User: Which surface of this Actinomycetes thioredoxin does my antibody Fv cover?

Target: MRLELYTSAFCGACHAARGAVAEAVGLVPALEASEKDVAFSPDEAEARGIEATPTILLTDDDGTELFRAAGVPTVPQLLTAVARHLPGS

Starting Fv: VH: QVQLVQSGAEVKKPGASVKVSCKASGYTSDISETNWVRQAPRQGLEWMGMIRFSNGKTRYAQKFKDRVTMTRDTSTSTVYMELSSLRSEDTAVYYCARENFAIVNGEEELYWGQGTLVTVSS VL: DIVMTQTPLSLSVTPGQPASISCRSSESFNEYLAELLGYWYLHKPGQPPQLLIYLASTRASGVPDRFSGSGSGTDFTLKISRVEAEDVGVYYCMQDIGNRWTFGGGTKVEIK

This is the structural model for those sequences.
């Protein structure tokens, strides 16, 4: 599973979003993260329907979008989304 | 405003199948999951399984995995639960619950259907 | 499989008195994450289940502040500071982990 953070150069809330993603990754060892600036990946941002920055996606290993937050979600919201999709017994 | 509307009450004989529908009226995201929960008379709430609306992926409770099938129709925003080989103990109210995982203003949304009574009698 | 052990099975409460319901999860898959995934529902006959508490301690929209939830490790507690007539029903704890909902056995709350 991966958290994908979409940002822009003049995004006031993007620092807070990076902080939330970093904290979530620090608490879940198997969770990966990446950041993409929408100016450097405009076709991907459009294909994923990124309409604002920051936007955070949670995707599985097949690339399926499991969760999306426009703005800055709380760390509990990110962790809950991850835990919902952990491999079950 | 989203509402989940389930199909009407059904009466079935043992050995038959039932298919309950759960349609979202109003806008909802394809980034969502629907869980099915039932309650038999004098019993607790019982989770049956879930379906991911975007790709149709399912997870079933062990108790039902050989008898339950969940499907969805993206064009009508409808989820279906089919329970086969019905028994009298399958008499229950069946609920769908759909959770939206595309949040815009910091809140996740969970909606419940009104419930569908399925009666299995000889 | 996760088992949620809920106690007590029933409560008969004088109006205005407090009530406390406990739930314990058998699973410690990740105790920090399990703690965040505690939910409380109220179910009244003829109505869908009503979400009261999610994320162990967050009240759902429209839920009165006399309801409070807490969690520690695999243990969850729902407290009602002053039980009212409208609080009658069956309360369920639940966990949402690994694409599975697991309910506790329920606690029937009645007014005496």
């Amino acid at each position: 599973m991966r958290l994908e953070l979409y940002t822009s150069a003049f995004c006031g809330a993007c620092h807070a979003a990076r902080g939330a993603v970093a904290e979530a990754v620090g608490l879940v060892p198997a969770l990966e993260a990446s950041e993409k600036d929408v100016a450097f990946s405009p076709d991907e941002a459009e294909a994923r329907g990124i309409e604002a920055t920051p936007t955070i996606l949670l995707t599985d290993d097949d690339g399926t979008e499991l969760f999306r937050a426009a703005g800055v979600p709380t760390v509990p919201q990110l962790l809950t989304a991850v835990a919902r999709h952990l491999p079950g017994s | 405003q989203v509402q989940l509307v389930q199909s009407g009450a059904e009466v079935k004989k043992p050995g038959a199948s039932v298919k309950v529908s759960c349609k979202a009226s109003g806008y909802t995201s394809d980034i969502s999951e629907t869980n099915w929960v039932r309650q038999a008379p004098r019993q607790g709430l019982e989770w049956m399984g879930m379906i991911r609306f975007s790709n149709g992926k399912t997870r079933y409770a062990q108790k039902f995995k050989d008898r339950v099938t969940m499907t969805r129709d993206t064009s009508t925003s409808t989820v279906y639960m089919e329970l086969s080989s019905l028994r009298s103990e399958d008499t229950a109210v069946y609920y769908c619950a759909r959770e939206n995982f595309a949040i815009v203003n910091g809140e996740e949304e969970l909606y419940w259907g009104q419930g569908t009574l399925v009666t299995v009698s000889s | 499989d996760i088992v949620m052990t809920q106690t007590p099975l029933s409560l008969s409460v004088t109006p205005g008195q407090p009530a406390s319901i406990s739930c314990r999860s058998s699973e410690s898959f990740n105790e920090y994450l399990a703690e965040l995934l505690g939910y409380w529902y109220l179910h009244k006959p003829g109505q869908p289940p009503q979400l009261l508490i999610y994320l162990a301690s967050t009240r759902a929209s429209g839920v009165p502040d006399r309801f409070s939830g807490s969690g520690s490790g695999t243990d969850f507690t729902l407290k009602i500071s002053r039980v009212e007539a409208e609080d009658v029903g069956v309360y369920y704890c639940m966990q949402d982990i690994g694409n599975r909902w697991t309910f506790g056995g329920g606690t029937k709350v009645e007014i005496k």

Advisor: It covers a strand and the C-terminal helix. Heavy CDR3 pairs with the backbone of target R68 and A70, light CDR1 lays leucines on target L79 and A83, and acidic residues from both chains surround target R84. Numbering is sequential along each chain. All structures and binding outcomes here are computed predictions, not measurements.

User: What is the expected outcome of swapping heavy R to T at position 52 and heavy E to Q at position 108?

Advisor: Probably diminished binding. Heavy R52 in CDR2 rests on target L66 and hydrogen-bonds to target H85, and threonine does neither. Neutral heavy Q108 gives up a salt bridge to target R84. Either loss could matter. The starting design remains the parent, the best so far.

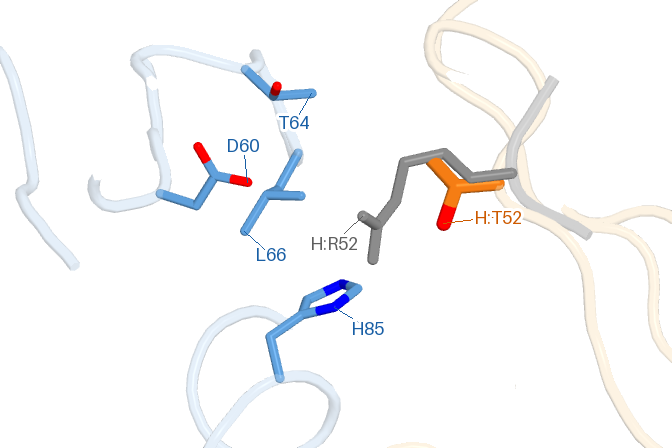
Heavy R to T at position 52, with the old side chain gray, the new one orange, and target D60, T64, L66 and H85 blue. Here and below, any dashes link polar atoms that lie close in one sampled model; a bond that most other predictions lack is treated as absent in the text.

User: Suppose light F to A at position 29 and light N to H at position 99 are present. Is this a poorer binder?

Advisor: Yes, a poorer one is predicted. Light H99 keeps its predecessor's hydrogen bonds and adds packing against target H85, but light A29 no longer reaches target L86. Losing that hydrophobic contact is a plausible cost.

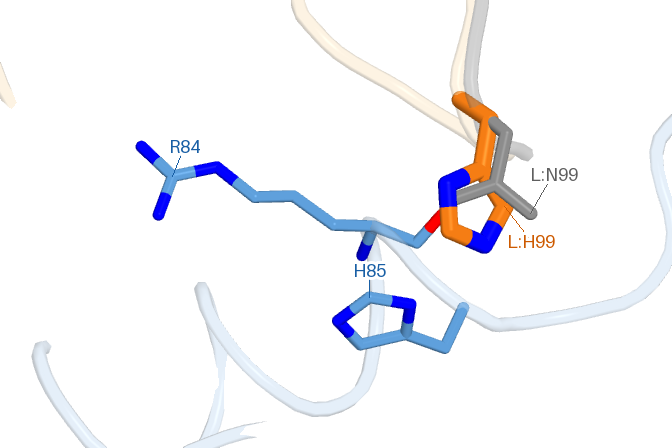
Light N to H at position 99, beside target R84 and H85.

User: I only have budget for variants that improve binding. Does heavy I to G at position 103 with light G to A at position 98 qualify?

Advisor: It qualifies; predicted binding goes up, making this the parent. Both CDR3 positions keep their backbone hydrogen bonds. Heavy G103 sheds packing against target F67 and A69, while heavy N105 gains packing and a hydrogen bond at target V72. Glycine may let the loop settle differently, though neither swap is tested alone.

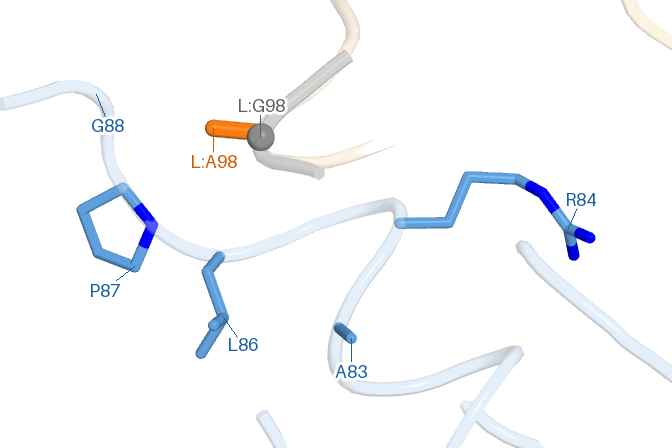
Light G to A at position 98, with target A83, R84 and L86 to G88.

User: Does a variant with heavy V to F at position 104, heavy E to D at position 109 and light N to Y at position 30 outperform the parent?

Advisor: No, it is predicted to underperform. Heavy F104 packs widely, including against target F67, V72 and L78, where valine only grazes target A70. Light Y30 reaches target L86, and heavy position 109 stays out of contact. However, heavy F101 and G103 lose their backbone bonds to the target strand, suggesting that the ring displaces the loop.

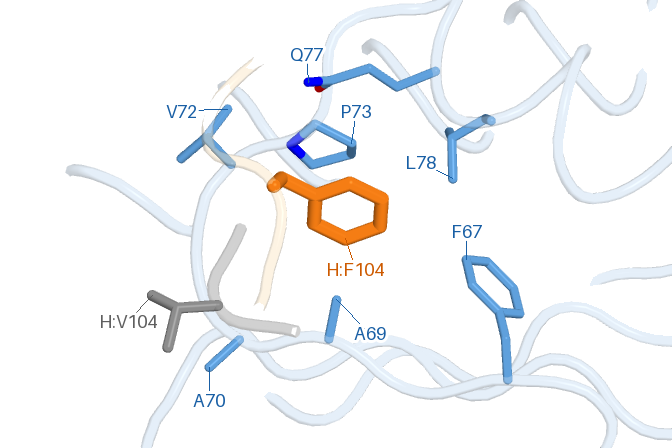
Heavy V to F at position 104 near target F67, V72 and L78, with the parent overlaid on the new pose.

User: Take heavy N to D at position 105, heavy G to I at position 106 and light Y to F at position 32. Does that bind less well?

Advisor: Yes, less well in the model. Heavy N105's hydrogen bonds to target A70 and V72 disappear, as do heavy G106's bond to target Q77 and the loop's strand pairing. Light F32 still rests on target L27, so the heavy swaps seem the likelier cause.

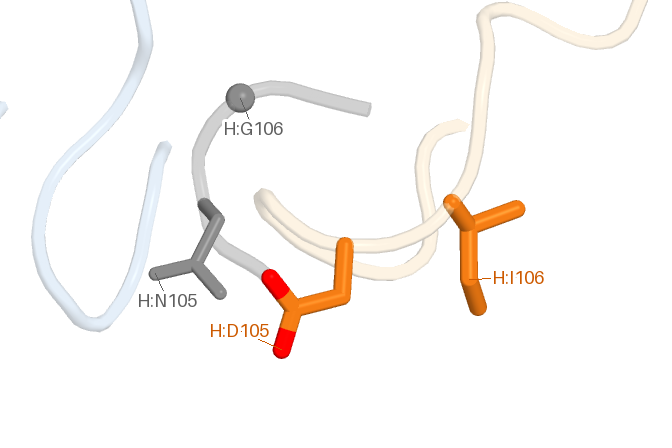
Heavy N to D at position 105 and G to I at position 106, with the parent overlaid on the new pose and no target residue close enough to draw.

User: True or false: heavy A to L at position 102 with light L to I at position 33 strengthens binding.

Advisor: False; predicted binding weakens. Heavy L102 makes fuller contact with target R68, but heavy G103 and N105 lose their backbone bonds to target A70. Light I33, branched nearer its backbone, keeps target L79 and loses A83. Packing gained elsewhere apparently fails to compensate.

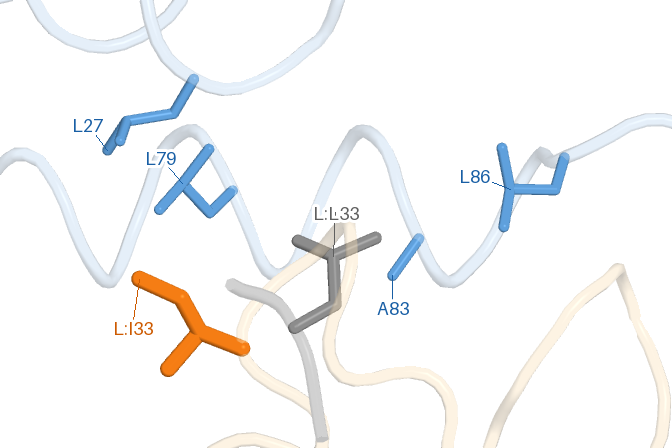
Light L to I at position 33, among target L27, L79, A83 and L86.

User: What should I expect from heavy E to Q at position 33 and heavy N to H at position 55?

Advisor: Probably weaker binding. Before and after, heavy position 33 only brushes target H85, and heavy position 55 only brushes target T64. The contacts do not explain this round.

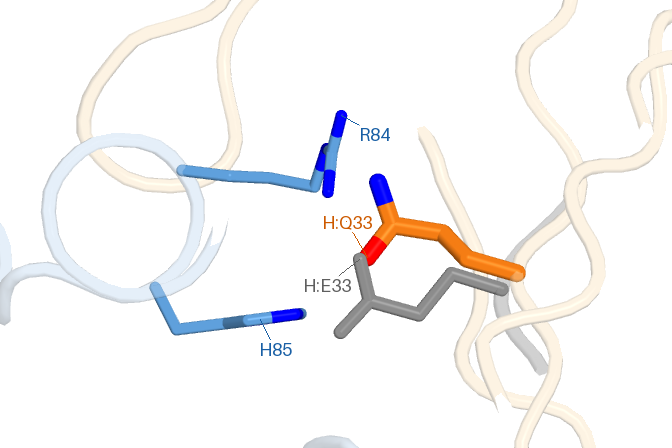
Heavy E to Q at position 33, near target R84 and H85.

User: Suppose I swap heavy G to Y at position 103 and heavy N to D at position 105. Does the binder get poorer?

Advisor: Yes, it is expected to. Heavy Y103 keeps its backbone bonds and adds contact with target F67, but heavy D105 lets go of target A70 and V72. Aspartate's side chain cannot donate a hydrogen bond as asparagine's can, which may matter beside target backbone.

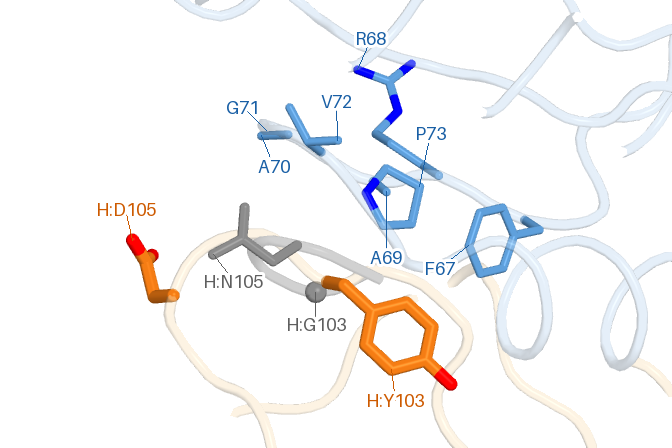
Heavy G to Y at position 103 and N to D at position 105, along target F67 to P73.

User: Does heavy N to D at position 105, with heavy G to I at position 106 and light N to S at position 99, earn a place in my budget?

Advisor: It doesn't; computed binding goes down. Heavy D105 again detaches, heavy I106 lacks glycine's bond to target Q77, and heavy G103 loses target A70. Light S99 trades a hydrogen bond to target H85 for one to the backbone of target R84. The heavy loop's disruption may again be responsible.

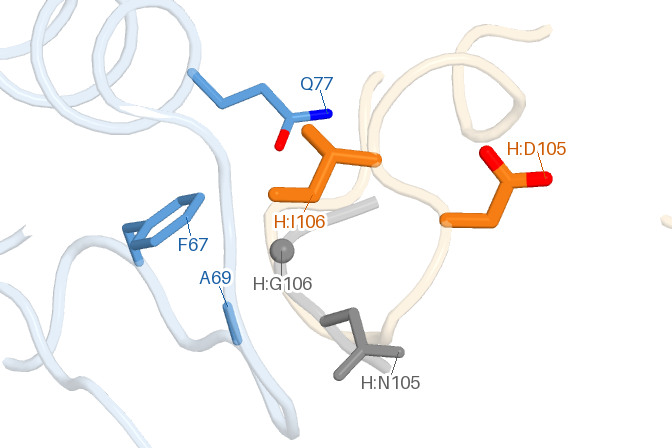
Heavy N to D at position 105 and G to I at position 106 near target F67, A69 and Q77, with the parent overlaid on the new pose.

User: Does heavy E to D at position 108 with light Y to L at position 32 beat the parent?

Advisor: No, it is predicted to fall short. The shorter heavy D108 keeps the salt bridge to target R84 but leaves target F67, and heavy F101 loses its packing and backbone bond. Light L32 contacts target L79 in place of L27. Either change could contribute.

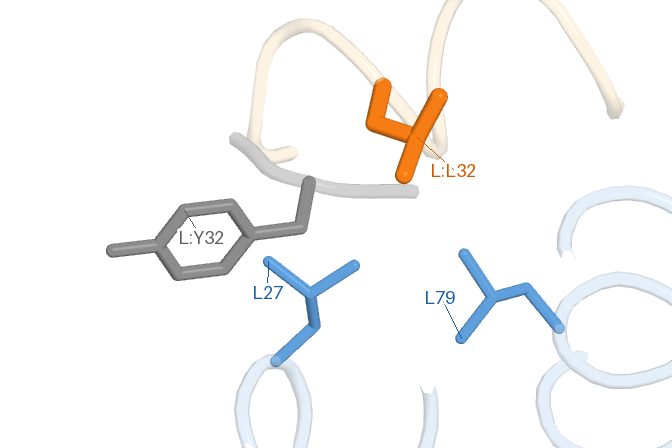
Light Y to L at position 32, with target L27 and L79.

User: With heavy I to Y at position 31 and heavy N to T at position 55, does the Fv bind less well?

Advisor: Yes, far less well by prediction. Heavy Y31 in CDR1 hydrogen-bonds to target E65 and shifts packing from target R68 to F67, while heavy F101 and G103 lose their strand pairing. Heavy position 55 remains marginal. The larger ring may crowd CDR3 off the strand.

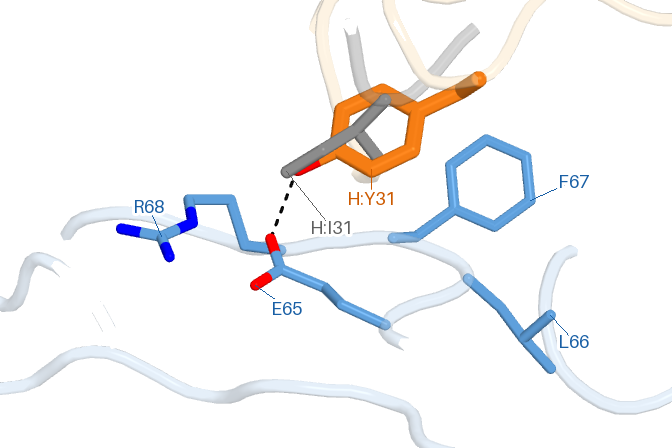
Heavy I to Y at position 31, against target E65 to R68.

User: True or false: heavy G to V at position 106 with light A to M at position 98 strengthens binding.

Advisor: False; modelled binding is essentially unchanged, so the parent stays. Light M98 keeps its backbone bonds and reaches target L86 and G88, and heavy K57 gains a salt bridge to target D60. Heavy V106 loses target Q77, while heavy F101 loses its packing and cedes its bond with target R68 to heavy A102. Gains and losses seem to cancel.

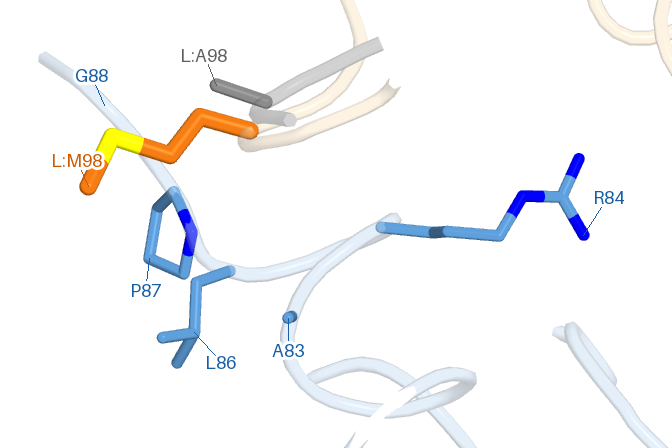
Light A to M at position 98, with target A83, R84 and L86 to G88.

User: What is the likely outcome of heavy E to P at position 99 and light L to V at position 33?

Advisor: Probably diminished binding. Proline removes heavy E99's salt bridge to target R84 and may constrain CDR3, where heavy F101 loses its hold on target R68 and R84. The smaller light V33 keeps target L79 but misses A83.

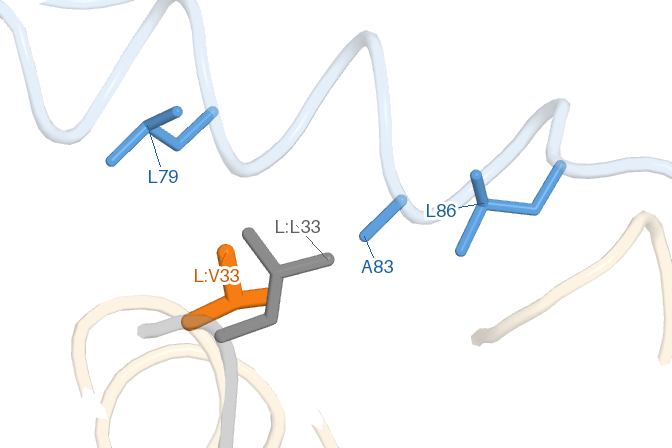
Light L to V at position 33, facing target L79, A83 and L86.

User: Suppose the heavy chain carries T to I at position 28, I to V at position 31 and E to N at position 108. Is it a poorer binder?

Advisor: No, a better one is predicted, and it becomes the parent. Heavy V31 keeps target E65 and L66 and exchanges R68 for F67. Heavy position 28 has no lasting contact either way. Heavy N108 gives up packing on target F67 and the salt bridge to R84, while heavy E107 gains a hydrogen bond to target Q77. That bridge appears dispensable here, though no single swap can take credit.

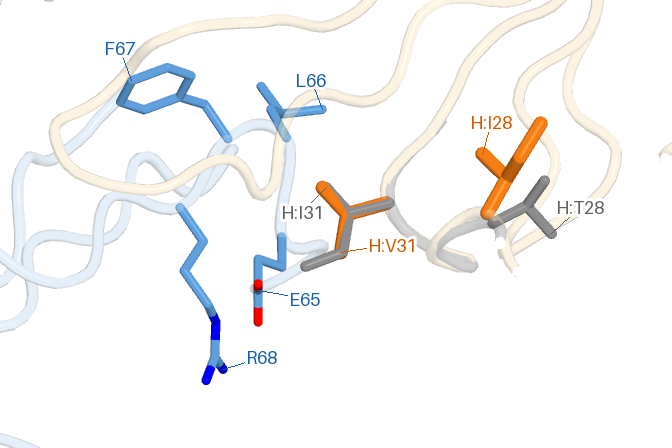
Heavy I to V at position 31 and T to I at position 28, with target E65 to R68.

User: Do heavy V to Y at position 31, E to T at position 107 and N to Q at position 108 together qualify for my budget?

Advisor: They don't; predicted binding drops sharply. Heavy Y31 hydrogen-bonds to target E65 but leaves L66 and F67, and heavy T107 loses the bond to target Q77. Although heavy Q108 gains a bond to target R84, heavy F101 and N105 lose theirs to target R68 and V72. Tyrosine's bulk is again a suspect.

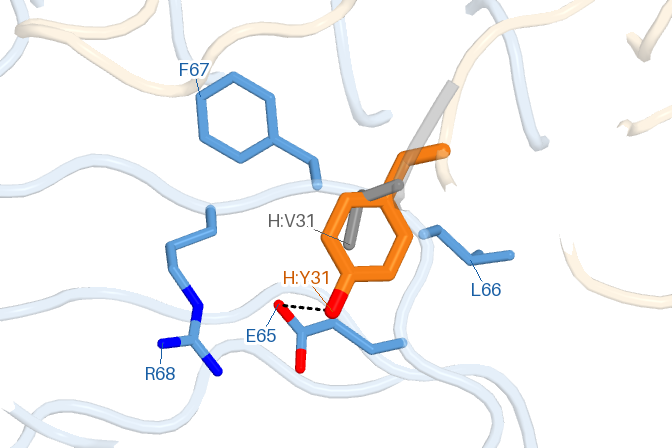
Heavy V to Y at position 31, beside target E65 to R68.

User: Which design comes out best, and what does this target want?

Advisor: The last parent, predicted to bind far better than the start. It carries heavy I28, V31, G103 and N108, plus light A98.

Final Fv: VH: QVQLVQSGAEVKKPGASVKVSCKASGYISDVSETNWVRQAPRQGLEWMGMIRFSNGKTRYAQKFKDRVTMTRDTSTSTVYMELSSLRSEDTAVYYCARENFAGVNGENELYWGQGTLVTVSS VL: DIVMTQTPLSLSVTPGQPASISCRSSESFNEYLAELLGYWYLHKPGQPPQLLIYLASTRASGVPDRFSGSGSGTDFTLKISRVEAEDVGVYYCMQDIANRWTFGGGTKVEIK

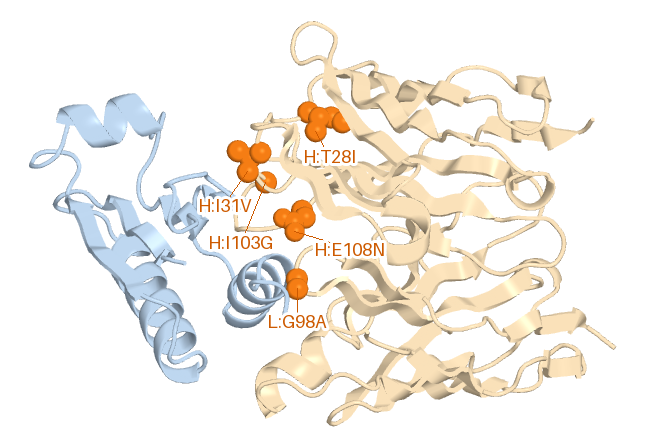
The final complex, with the target pale blue, the binder pale orange and side chains that differ from the start as orange spheres.

Along the target strand, the predictions favor a compact hydrophobic residue at heavy position 31 and a heavy CDR3 that keeps backbone contact. Aromatic heavy F101 lies on target F67 and pairs with R68, heavy N105 bonds to target A70 and V72, and heavy G106 and E107 hold target Q77.

On the helix, they favor acidic heavy E99 and light D96 around target R84, supported by hydrogen bonds from light Y39, A98 and N99. Light L33, L36, L37 and L55 cover the helix face, and light F29 meets target L86.

They disfavor variants with tyrosine at heavy position 31, aspartate at heavy 105, bulk at heavy 102 or 104, or beta-branched residues at light 33, although each appears only alongside other swaps. Above all, they favor keeping the backbone bonds to the strand over adding side-chain contacts at their expense.